User: The target is a DUF6471 domain-containing protein from Mesorhizobium sp.

Target sequence: MKAKDWNAEAKRVLKATLKRRGVTYAQLCDLLIQMGVSETEANLKNKISRGGFSFAFCLQCMAAIGDDSIYLGRDYMIEVDLQF

Starting minibinder: SNRDRIIEFLEEKYGSDEEILVFRDGGTTQVLIKQIDKNGELKYYYSAEDEEDEDDPENGKVLEDSEKDYYSILKDLEDDENRKPIPFEDIDN

The two are predicted to dock like this:
Amino acid sequence: MKAKDWNAEAKRVLKATLKRRGVTYAQLCDLLIQMGVSETEANLKNKISRGGFSFAFCLQCMAAIGDDSIYLGRDYMIEVDLQF
Amino acid sequence: SNRDRIIEFLEEKYGSDEEILVFRDGGTTQVLIKQIDKNGELKYYYSAEDEEDEDDPENGKVLEDSEKDYYSILKDLEDDENRKPIPFEDIDN
């Protein structure tokens, strides 16, 4: 079984949350700045598009949009456990 | 198309000497642009397009960037083992 691309999964999870909340990258950027997080829209989009962002960054985004949960894809979790 | 979006954006700037760098990982395409504007000043732009987000109006939107963020993003993309540079003429392939 090929190694899972966890950066792509992290990207999808965060993007899905933003879409569910109806938050654009511009809005997220403004919210982060209001929280005192230094950010630009281009850098924000790069971090999310690459998916290699820190968990701290993910927490900042969730706090900015008022979300207290992270949705993980069920089928993706099943693939990780297939060796048992 | 992503090519058309970028070309139309740059034409509206009336600039010259553009350098366009394209990086791709699977269905995600990231573009860095450096251009001399009509006033002789360097301008920096960034976009990211994901084939999974076809219906998202933010997909592929070209954003103006600072010199600092441009080179920080460039370093991130060059250091990323999964990001492959491709020629701009292949961006919609």

How does this binder sit?

Reply: Its strands, loops and second helix meet a mostly helical, positively charged surface. Binder Y46, L63 and I73 gather around target A42, binder D50 and D53 pair with target lysines, and binder D80 pairs with target R50. All structures and binding effects here come from computation rather than measurement.

User: What does the binder mutation D25->K do?

Reply: D25, on the first strand, lies near the like-charged target D5. Reversing its charge is a large predicted loss. The candidate cannot be placed reliably, perhaps because added positive charge suits this basic surface poorly.

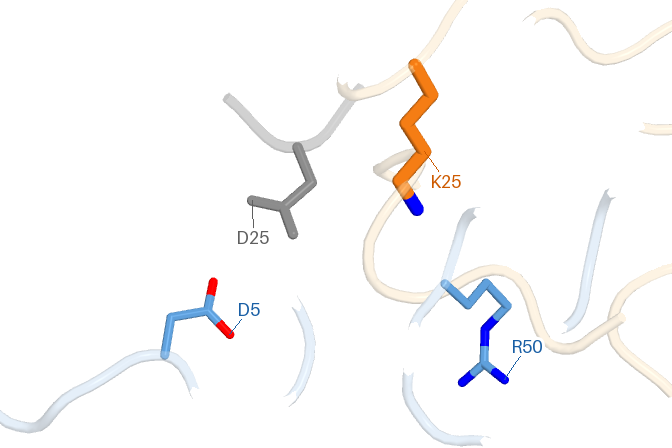
D25->K beside target D5 and R50, with the old side chain gray, the new one orange and target residues blue. Dashes in these pictures mark polar contacts in a single prediction; only those that persist from model to model count as bonds in the text.

User: And E52->P?

Reply: This loop glutamate forms a salt bridge with target R12. Proline is predicted to be very harmful, and no dependable pose emerges. It removes the charge and may also distort the loop.

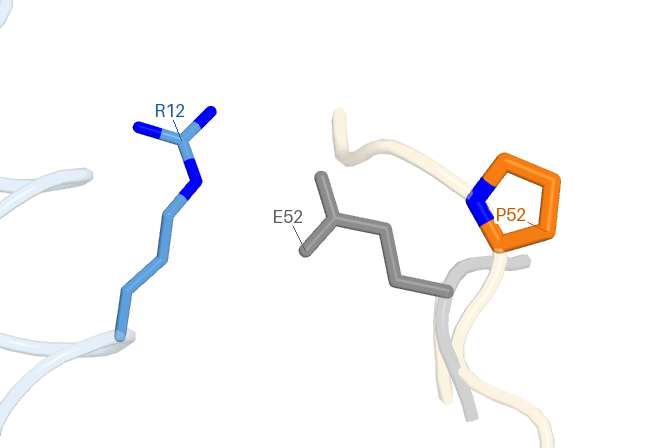
E52->P with target R12.

User: What about I73->Y?

Reply: I73, on the second helix, rests against target A42 and N46. The candidate is much less likely to bind, by the model. Its placement is uncertain; the ring is probably too bulky here.

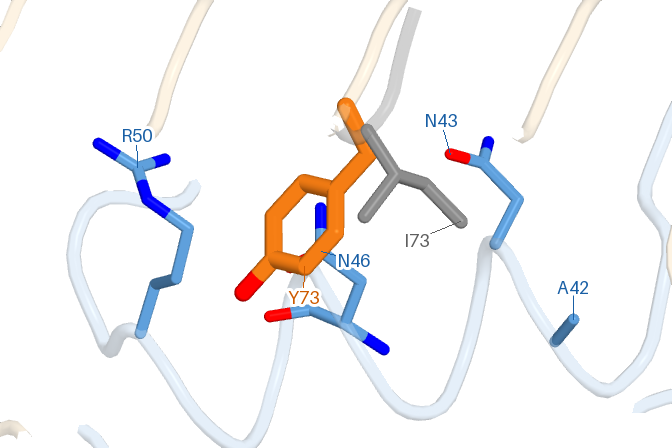
I73->Y among target A42, N43, N46 and R50.

User: How does Y46->D fare?

Reply: From the third strand, Y46 covers target A42, K45 and N46. Aspartate brings a large predicted loss, with no convincing complex. A short acid presumably cannot replace the ring's broad packing, even beside a lysine.

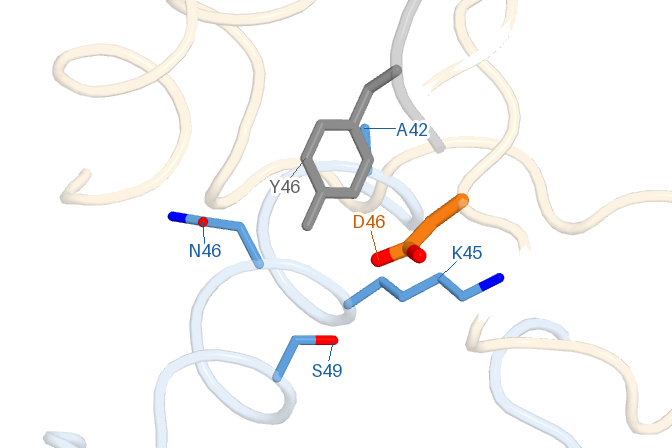
Y46->D with target A42, K45, N46 and S49.

User: And A48->E, on the same strand?

Reply: A48 touches target K45. The mutation is predicted to be harmless but no improvement, so alanine stays. Glutamate keeps that contact and hydrogen-bonds to target S49, while binder Y46 and L77 lose their packing against target K45 and R50, respectively. These changes may cancel.

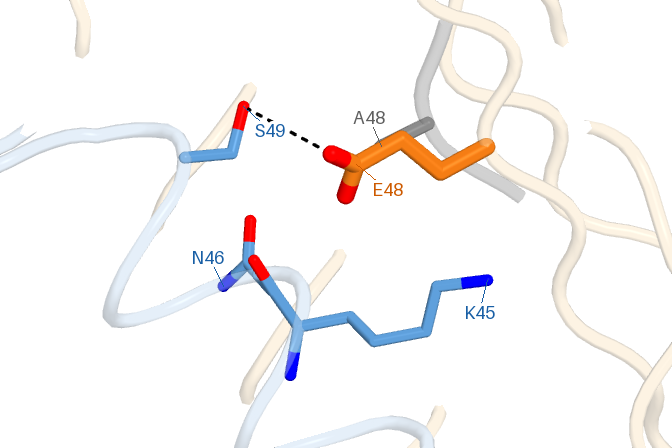
A48->E near target K45, N46 and S49.

User: What happens with D50->S?

Reply: D50, also on the third strand, makes salt bridges to target K11 and K15. Serine is predicted to be harmful. No clear pose results, plausibly because a neutral side chain cannot anchor the two lysines.

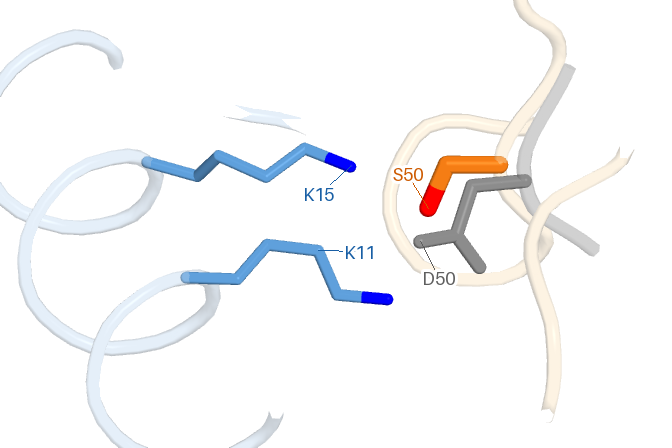
D50->S facing target K11 and K15.

User: And L63->E?

Reply: This loop leucine lies against target E41 and A42. The result is a predicted loss, with the binding arrangement unresolved. Glutamate likely trades nonpolar contact for repulsion from target E41.

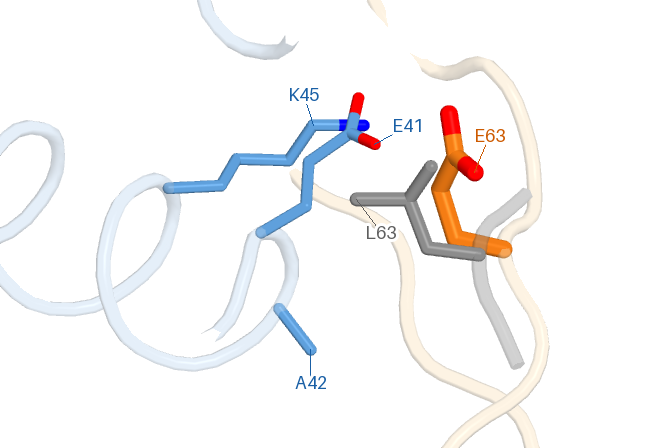
L63->E beside target E41, A42 and K45.

User: What about R83->W?

Reply: R83, in a loop, hydrogen-bonds to the backbone of target S49 and leans on target R50. Tryptophan is predicted to be helpful, and this candidate replaces the starting design as the incumbent.

The ring packs against both residues, probably offering a broad surface without arginine's like charge. Elsewhere, binder Q30 gains packing on target N46, binder Y46 hydrogen-bonds to that residue's backbone, and binder L63 reaches target K45. Binder E58 lets go of target Y25.

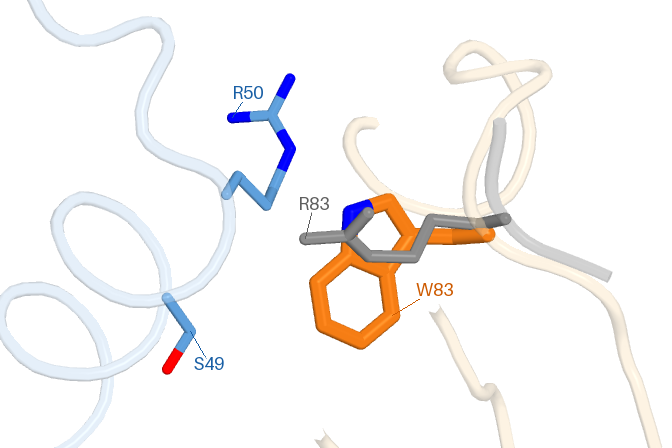
R83->W with target S49 and R50.

User: What does N2->L do to this incumbent?

Reply: N2, in the first helix, has no lasting contact with the target. Predicted binding is essentially unchanged, so the mutation is not kept. Leucine makes no steady contact either, which likely explains it.

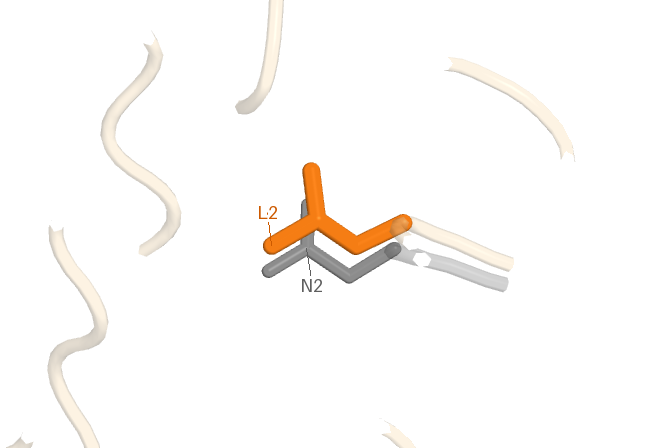
N2->L, with no target residue close enough to draw.

User: And D76->F?

Reply: In the incumbent's second helix, D76 hydrogen-bonds to target N46 and meets target R50 through packing and a salt bridge. The predicted loss is large. Phenylalanine retains only the packing, and the contacts that binder Q30, Y46 and L63 gained alongside W83 disappear. The acid's polar interactions appear to organize this patch.

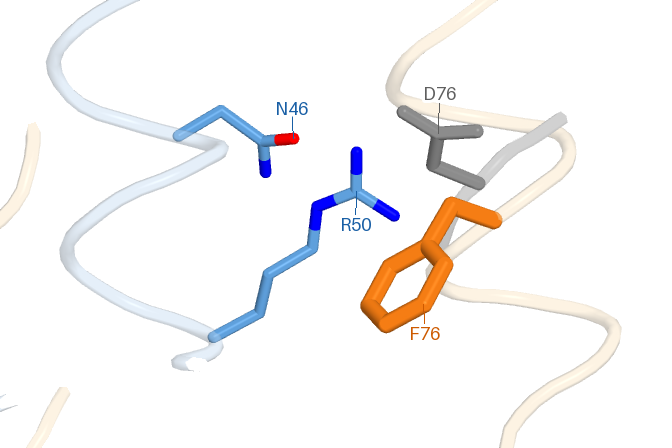
D76->F beside target N46 and R50.

User: How about Y46->F?

Reply: Y46 now packs against target A42 and K45 and hydrogen-bonds to the backbone of target N46. By the model, this candidate is less likely to bind. The ring touches all three, but the hydrogen bond is gone, suggesting that the hydroxyl matters. Binder Q30 and W83 also lose packing on target N46 and S49, respectively, although binder E58 regains target Y25.

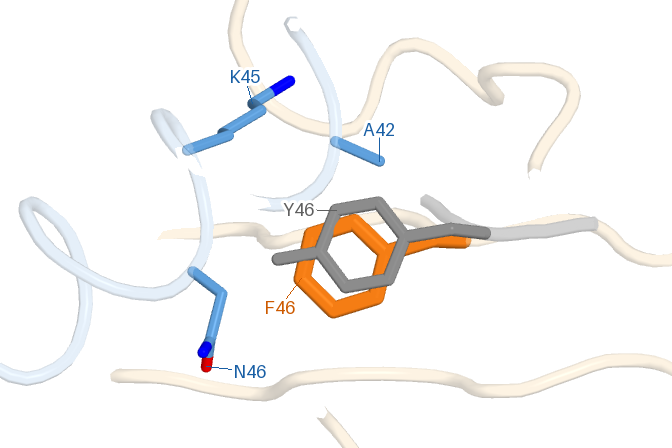
Y46->F with target A42, K45 and N46.

User: And A48->V?

Reply: In the incumbent, A48 only grazes target S49. Valine gives a predicted gain and is carried forward with W83. It packs against target K45, while binder L63 slips off target A42. A small branched side chain suits a strand and probably fills space beside the lysine's hydrocarbon stem.

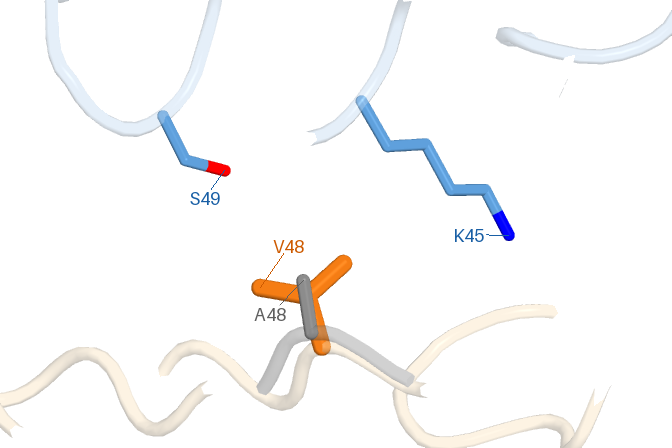
A48->V near target K45 and S49.

User: What does P57->Y do?

Reply: This loop proline makes no consistent target contact. Replacing it is predicted to be very harmful. Tyrosine makes none either, so contacts do not explain the result; proline may help shape the loop.

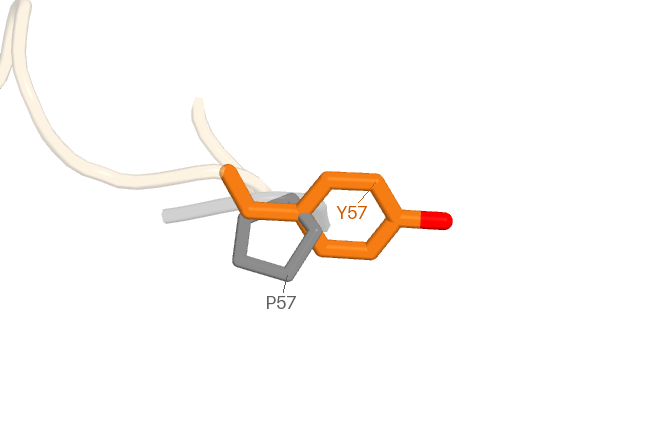
P57->Y, with no target residue within drawing range.

User: And Q30->L?

Reply: Q30, on the second strand, hydrogen-bonds to target N46. With leucine, the model makes binding far less likely. The binder adopts a different pose, its L30 against target R20. The glutamine's hydrogen bond may therefore help set the orientation.

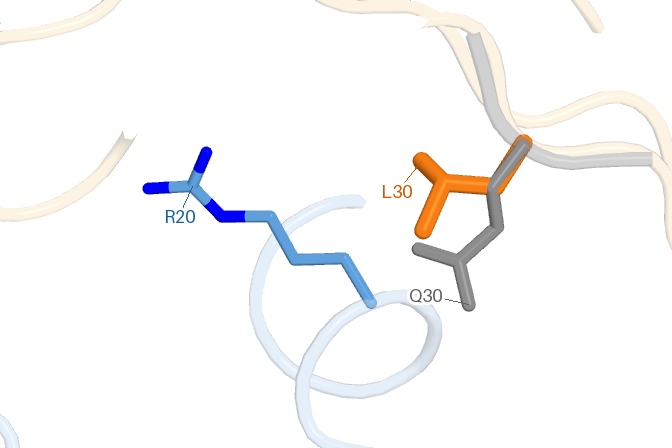
Q30->L with target R20, the old binder laid onto the new pose.

User: What about V48->I?

Reply: V48 sits against target K45. Isoleucine is a predicted loss, so valine stays. The packing persists and binder Q30 gains a hydrogen bond to target S49, leaving no obvious cause in the contacts. Since flexible glutamate is tolerated in the starting design, the trouble may be extra branched bulk rather than length.

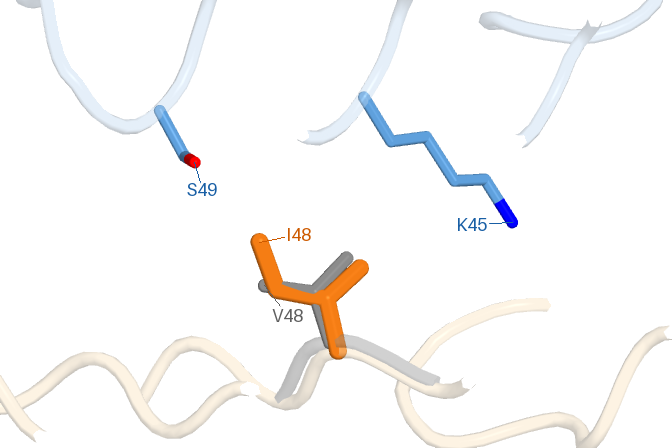
V48->I beside target K45 and S49.

User: And D65->I?

Reply: This loop aspartate just brushes target A42 in the incumbent. The mutation is predicted to be helpful and is kept. Isoleucine settles against that alanine, whose methyl group probably suits a nonpolar neighbor better than a charged one.

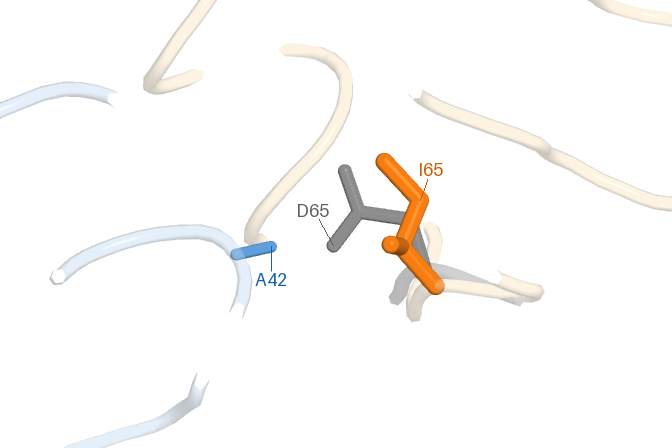
D65->I with target A42.

User: Which design is best overall?

Reply: The incumbent carrying A48->V/D65->I/R83->W. By the model, it is far more likely to bind than the starting design, and its interface is predicted with confidence.

Its sequence: SNRDRIIEFLEEKYGSDEEILVFRDGGTTQVLIKQIDKNGELKYYYSVEDEEDEDDPENGKVLEISEKDYYSILKDLEDDENWKPIPFEDIDN

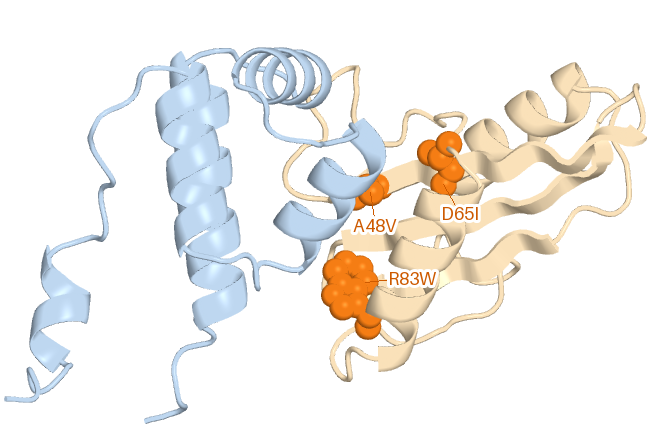
The whole final complex, with the target pale blue, the binder pale orange and the A48->V/D65->I/R83->W side chains as orange spheres.

User: What does this target want from a binder?

Reply: The predictions favor fitted packing along the target's stretch from E41 to R50. On the binder, that means nonpolar L63, I65 and I73, a compact valine at 48, tryptophan at 83, and tyrosine at 46 for both ring and hydroxyl.

They also favor specific polar partners: binder Q30 and D76 for target N46, binder D76 and D80 for target R50, and binder D50 and D53 for target K11, K15 and K19. Binder T28 and D69 add hydrogen bonds to target K11 and T40, though they, like D53 and D80, are untested by mutation.

The predictions argue against removing the polar groups at binder positions 30, 46, 50 and 76, going beyond valine to isoleucine at 48, or placing tyrosine at 73, an acid at 63 or lysine at 25. They also favor keeping binder E52 and P57, since a loop residue can matter even without a steady contact in the final interface.